Designing a small helical binder for an HPr phosphocarrier protein

How does a small protein grip a surface where exposed hydrocarbon sits beside charged side chains and open backbone groups? Covering the hydrocarbon releases water, but any polar group covered along with it needs a new partner. That is the problem posed by this site on an HPr family phosphocarrier protein from a Gammaproteobacteria bacterium. All structures and binding changes here come from computer prediction, with no laboratory measurement.

The target sequence is MREFDFKVHHRHGLHARPAAHVVAMTSEFDSRVRVIYNNQEVDGKSILGLLSLAAPHGACVRVKVDGPDERQVQARLLALFDHTNQEFIPSDTNE

We start from a three-helix, 63-residue binder: SEEEEEIKEIITILQKTMPKEVKTKGLSKEAREQLIKDYQQFIDLLKKGGPNAEEAFQKKFAQ

In silico complex, binder last:
Amino acid sequence: MREFDFKVHHRHGLHARPAAHVVAMTSEFDSRVRVIYNNQEVDGKSILGLLSLAAPHGACVRVKVDGPDERQVQARLLALFDHTNQEFIPSDTNE
Amino acid sequence: SEEEEEIKEIITILQKTMPKEVKTKGLSKEAREQLIKDYQQFIDLLKKGGPNAEEAFQKKFAQ
């Protein structure tokens, strides 16, 4: 079993678009995915479940992945959330 | 528009994943029918409101 945290950097939180991308990915794997926020635990393969968490921008969300491909799911989730939160791209270049 | 294409993508994902969720959870017939109704309501809200659909959905189901 893999257990890890990620931070919701998306400006509007874990809303329909990031939740849909999570489910599209987790549905490809056999591992069970549980997502925990604010003492609520939901199925990480359920977009309605993810949306019901109402995790806002800046929320720290815990994920538990248990299955034969759990390591791949962890890597994909961490990469997905880095990609999805690109609005925090450093803008040091004042052009 | 880019908003409309995002909504279509989300709806496609919902239509793919909802049958898997229903099958995996081992729901009663009544609970399964209610879950399908909830998905359909969410899809309808997405078609009408895009980003505002999430707020409407959360109000309706989060209580």

The binder's first helix lies along target A16, R17, A20, V23 and A24 and reaches S46 and I47. Its second and third helices bring Y39, F42 and F57 against the target's hydrophobic stretch of I47, L48 and L51. Every swap is made in the binder, and each design is compared with the working design, the best so far.

We begin with D38L, P51L and F61L, and predicted binding is improved. On helix 2, D38 only grazes target L48, whereas leucine packs against it. On helix 3, F61 has no steady contact, but L61 meets target L48, L51 and S52. Binder position 51 stays out of contact, while binder Q58 gains hydrogen bonds to the backbone of target L14 and L51. Better cover of the exposed leucines is a plausible reason, and all three swaps enter the working design.

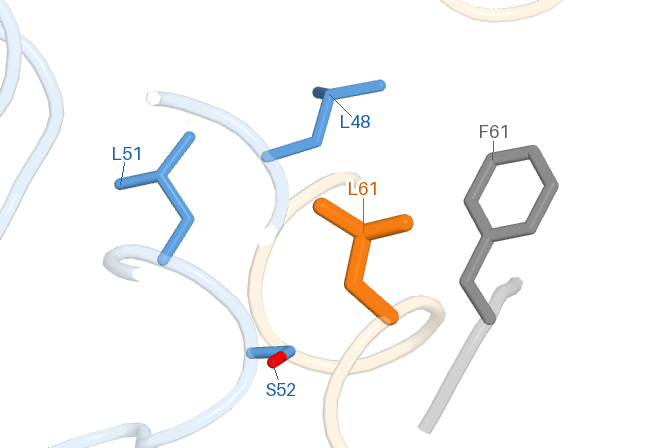
F61L beside target L48, L51 and S52, with the old side chain gray, the new one orange and target residues blue. The close-ups each come from a single predicted structure, whose polar contacts are dashed; the description keeps to bonds found in a majority of the models.

With E6Q and Y39R, predicted affinity decreases sharply, and the model cannot place the binder reliably. Glutamine gives up the charge behind E6's salt bridge to target R17. Arginine puts a charge where Y39 lies on target I47 and L48. Either could be costly, and neither is kept.

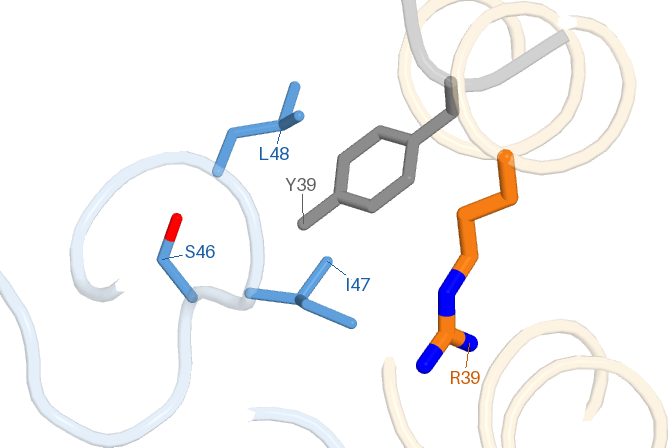
Y39R with target S46, I47 and L48.

E2D, E21D and F57D come out far behind in the prediction, with no trustworthy pose. E2 has no steady contact, and E21 hydrogen-bonds to target S46. F57 rests on target L48, so trading its ring for a carboxylate that prefers water is the likeliest culprit.

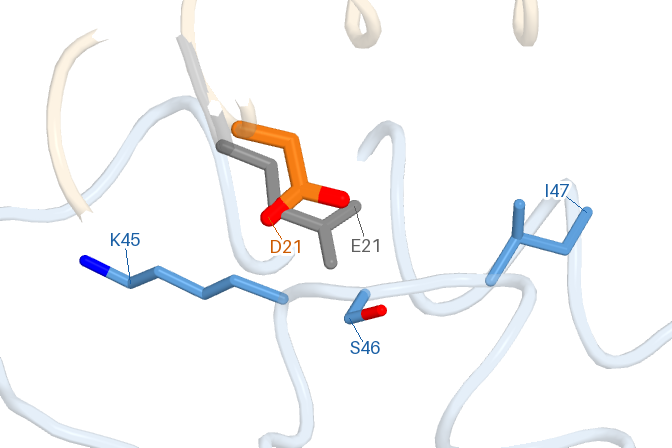
E21D with target K45, S46 and I47.

The combination L14A, T17S, K20H and E21D is predicted to bind more tightly. Alanine gives up most of binder L14's packing on target I47. But where T17 leans on target V23, serine packs on I47 and hydrogen-bonds to the backbone of K45 and I47. Where K20 just brushes target S27, histidine hydrogen-bonds to D43 and lies against K45. D21 keeps the bond to target S46, still near the like charge of D43. Shorter side chains may let helix 1 settle against these polar groups. All four swaps are carried forward.

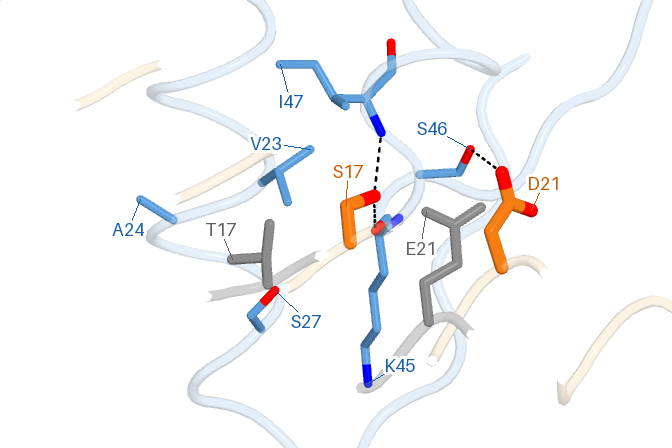
T17S and E21D with target V23, A24, S27, K45, S46 and I47.

Next come S17E and D21T, which are predicted to diminish binding. Glutamate bonds to target S46 and the I47 backbone but lacks serine's bond to the K45 backbone. Threonine loses D21's hold on S46, and binder Y39 slips off target I47. The longer residue at 17 may crowd this spot, and we keep serine and aspartate.

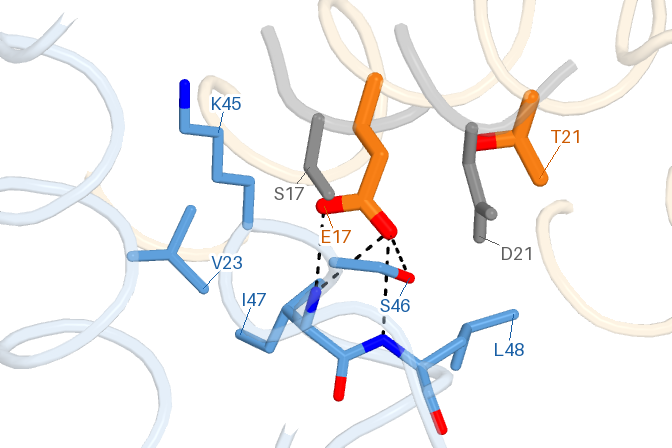
S17E and D21T with target V23, K45, S46, I47 and L48.

For I10W, T24N, L51H and Q58F, predicted binding is greatly reduced, and the pose becomes uncertain. Binder T24 and L51 hardly reach the target. I10, however, fits against target A16 and A20, where tryptophan may be too bulky, and phenylalanine cannot make Q58's hydrogen bonds to the target backbone.

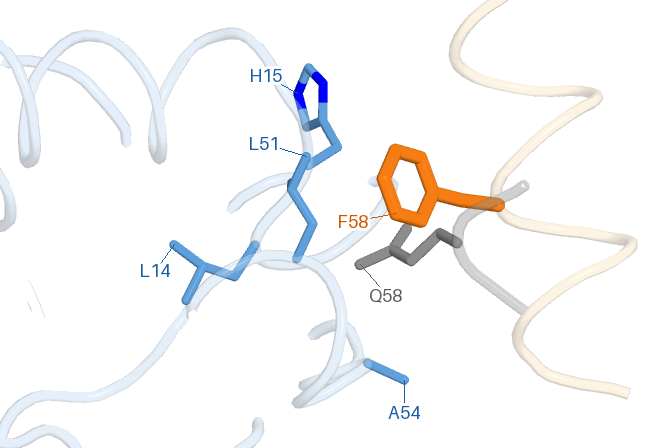
Q58F with target L14, H15, L51 and A54.

I13A and L38Y leave predicted binding essentially unchanged. Alanine keeps isoleucine's contacts with target A20 and V23 but loses A24. Tyrosine only skims target L48, as leucine does at this stage. Both positions seem to allow some variety, and the working design stays as it is.

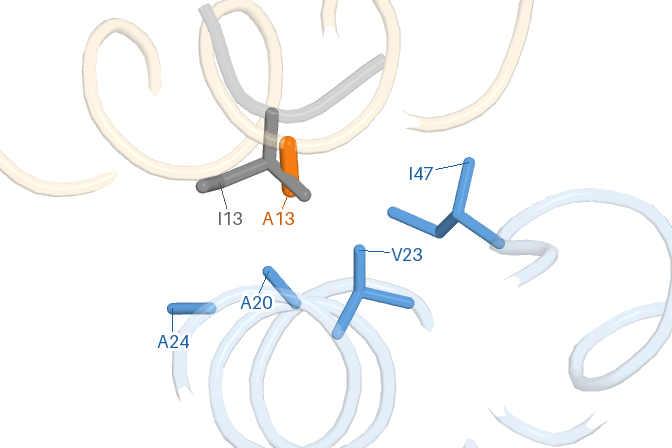
I13A with target A20, V23, A24 and I47.

A design carrying A14L and Y39E is predicted to bind much more weakly, with no dependable pose. Leucine restores bulk near target I47, and glutamate replaces the ring covering I47 and L48. Both charges have now fared badly at 39, which suggests a need for hydrophobic cover, though each came with another swap.

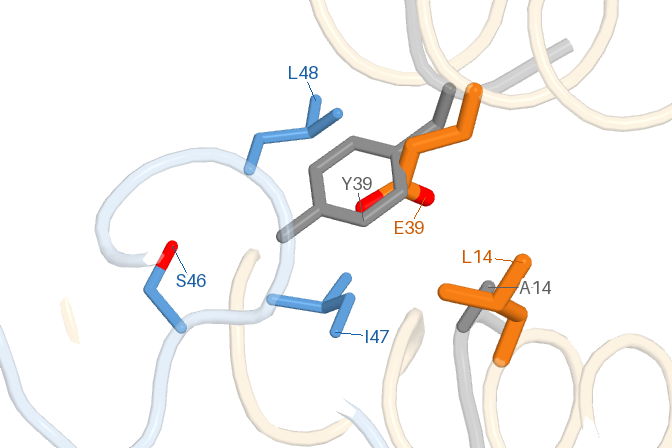
Y39E and A14L with target S46, I47 and L48.

When we make I10V, F57P and L61R, predicted affinity falls steeply, and the binder finds no convincing placement. Valine shortens the side chain facing target A16 and A20. Proline, replacing a ring near target L48, probably disrupts helix 3, and arginine brings a charge to where L61 packs on L48 and S52.

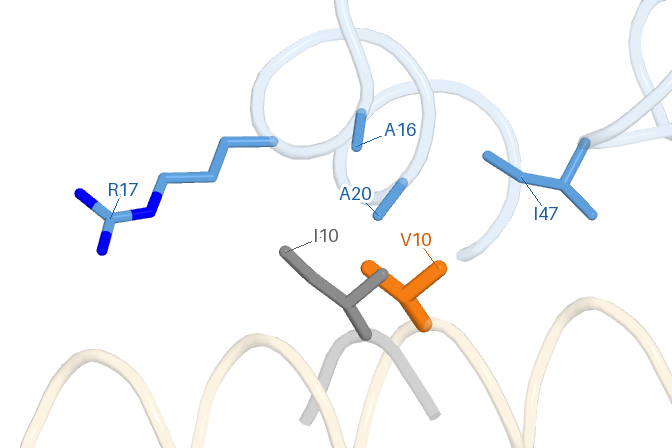
I10V with target A16, R17, A20 and I47.

E6G, A14N and L35F also land far behind in the prediction, without a reliable pose. Glycine removes the salt bridge to target R17 and tends to loosen helices. The other swaps enlarge residues that lightly touch target I47 and L48, respectively, where room may be scarce.

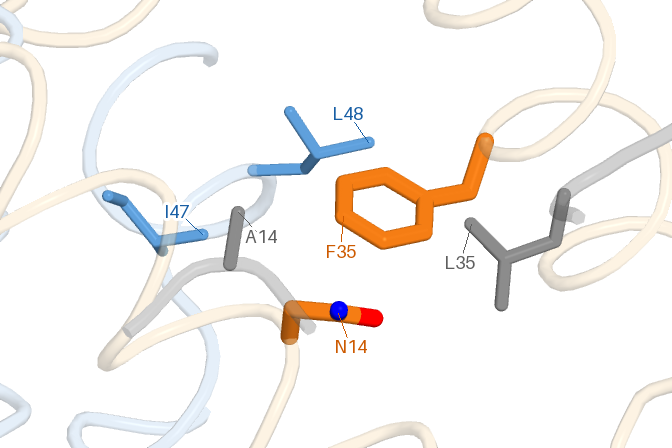
A14N and L35F with target I47 and L48, the variant laid onto the earlier design's pose.

The pair I10V and D21E is predicted to bind more weakly. Valine still touches target A20 but no longer packs on A16. Glutamate keeps the bond to target S46 and even escapes the like charge of D43. The contacts therefore point to the lost packing at 10, although that swap is not tested alone.

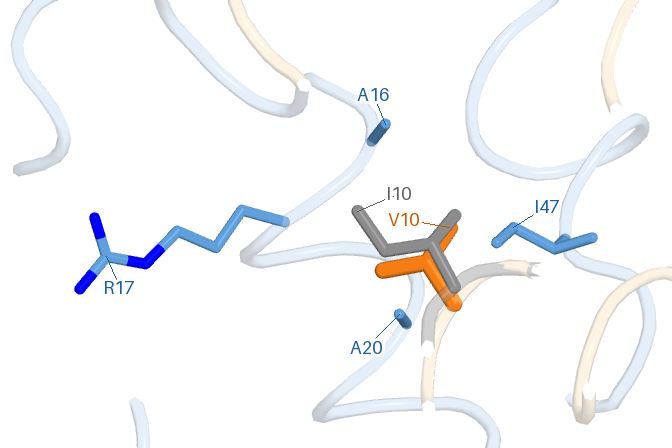
I10V with target A16, R17, A20 and I47.

With E6D and I13V, predicted affinity increases. Aspartate keeps the salt bridge to target R17, with less packing. Valine retains isoleucine's contacts with target A20, V23 and A24 and adds I47, while binder L38 settles onto target L48. Trimming both side chains may seat the binder more snugly, and both join the working design.

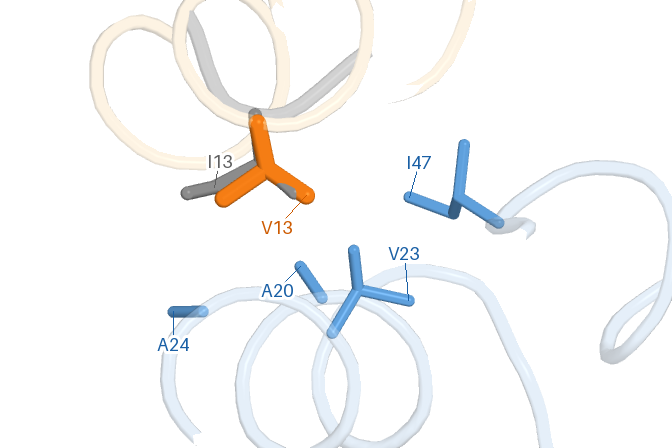
I13V with target A20, V23, A24 and I47.

D6F, L35R, E54H and Q58S are predicted to diminish binding greatly. Phenylalanine touches target R17 but cannot pair with its charge, and arginine loses L35's faint contact with target L48. Histidine lacks E54's hydrogen bond to the backbone of target A16. Serine appears too short for Q58's bonds to target L14 and L51. With so many links gone, no single swap can be blamed.

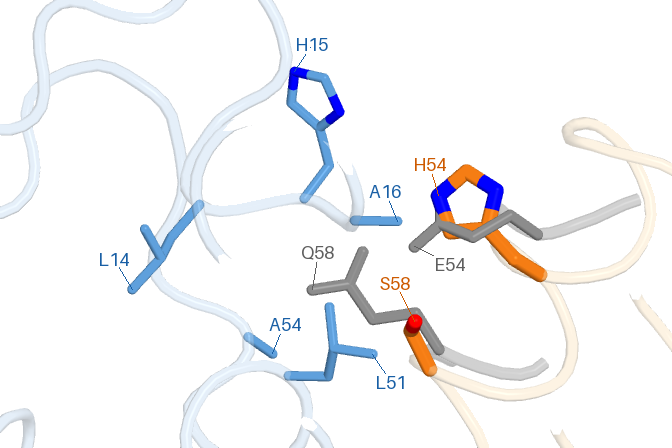
Q58S and E54H with target L14, H15, A16, L51 and A54.

Predicted binding is reduced by E2Q, E33A and A62V. Positions 2 and 33 have no steady contact before or after, and valine, like alanine, only brushes target S52 and A54. Binder L61 loses its packing on target L48, but the contacts offer no clear explanation.

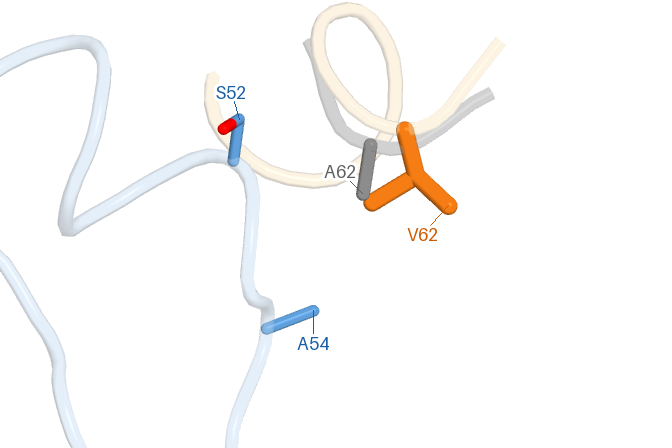
A62V with target S52 and A54.

E54A together with A62V comes out ahead in the prediction. Alanine gives up E54's hydrogen bond and most of its contact with target A16, while V62 now packs on target S52 and A54. Binder L61 leaves target L48 here too, so that loss alone hardly explains the previous result. Perhaps a small residue at binder position 54 lets helix 3 shift to suit the valine. Both swaps are kept.

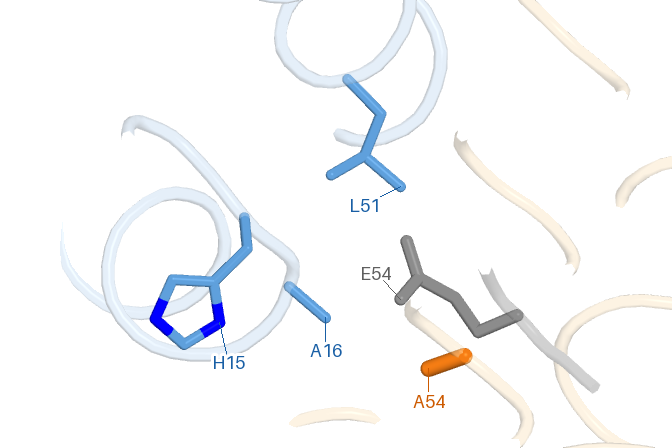
E54A with target H15, A16 and L51.

After V13L, A14V and L38M, predicted affinity drops a long way. Leucine keeps target A20 and A24 and picks up H21, but loses V23 and I47. V14 only grazes target A20 and I47, and methionine packs on L48 as leucine does. Binder I10 also loses target A16, suggesting that added bulk displaces helix 1.

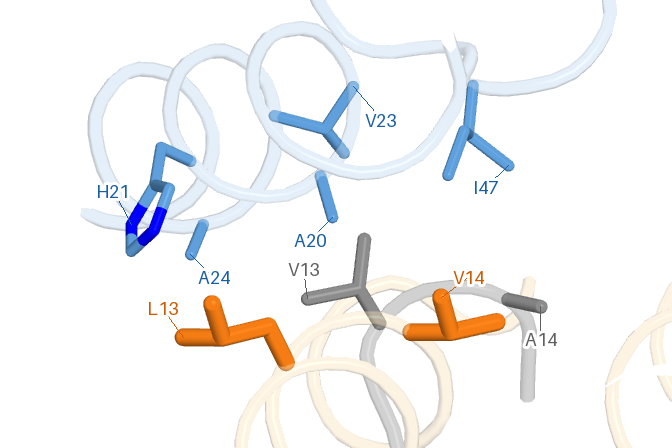
V13L and A14V with target A20, H21, V23, A24 and I47.

K16V and F57R are predicted to bind far more weakly. Position 16 goes from no steady contact to a light touch on target S27. Arginine abandons F57's packing on target L48, and binder L61 loses target S52. Losing the ring is the likelier cause, consistent with the designs carrying aspartate or proline there.

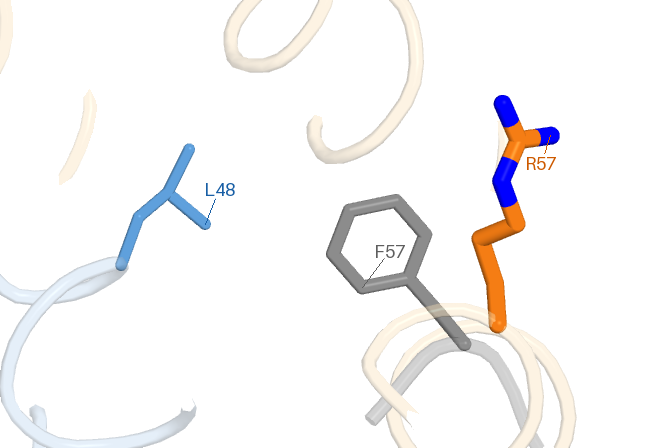
F57R with target L48.

With V13I, L38V and A54N, predicted binding is strongly reduced. Isoleucine loses V13's contact with target I47, while V38 still packs on L48. Asparagine restores a hydrogen bond to the backbone of target A16, so an added bond does not guarantee a gain. These modest contact changes do not explain so large a drop.

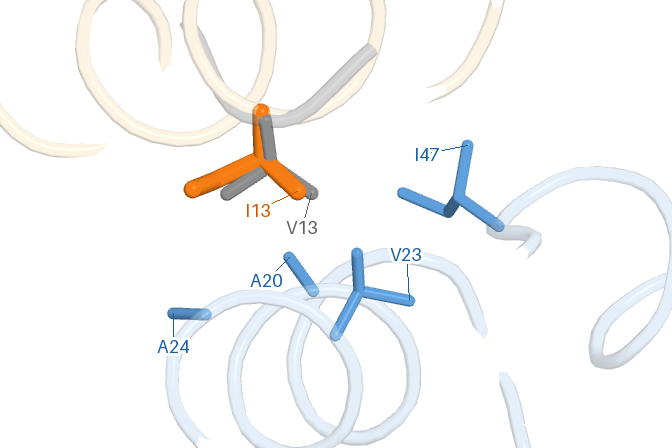
V13I with target A20, V23, A24 and I47.

The best design overall is the one completed by E54A and A62V. It has a confidently modelled interface and is predicted to bind far more tightly than the start. Its sequence is SEEEEDIKEIITVAQKSMPHDVKTKGLSKEAREQLIKLYQQFIDLLKKGGLNAAEAFQKKLVQ

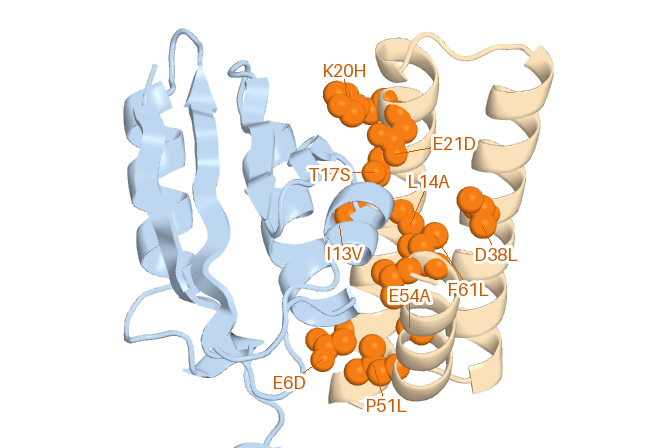
The whole final complex, with the target pale blue, the binder pale orange and side chains that differ from the start as orange spheres.

So what does this target want? Remembering that swaps were always tested in groups, the predictions favor hydrophobic cover of target I47, L48 and L51, supplied by binder L38, L61 and the rings of Y39, F42 and F57. Along the target helix carrying A16, A20, V23 and A24, they favor isoleucine at binder position 10 and a compact valine at 13, with a small alanine at 14 near target I47. On helix 3, they favor alanine at 54 paired with valine at 62.

Around that core, they favor well-placed polar partners: an acid at 6 for target R17, serine at 17 for the K45 and I47 backbone, histidine at 20 for D43, aspartate at 21 for S46, and glutamine at 58 for the L14 and L51 backbone. They argue against charges at binder positions 39 and 57, proline within helix 3, extra bulk at 10, 13 and 14, and giving up the salt bridge to target R17.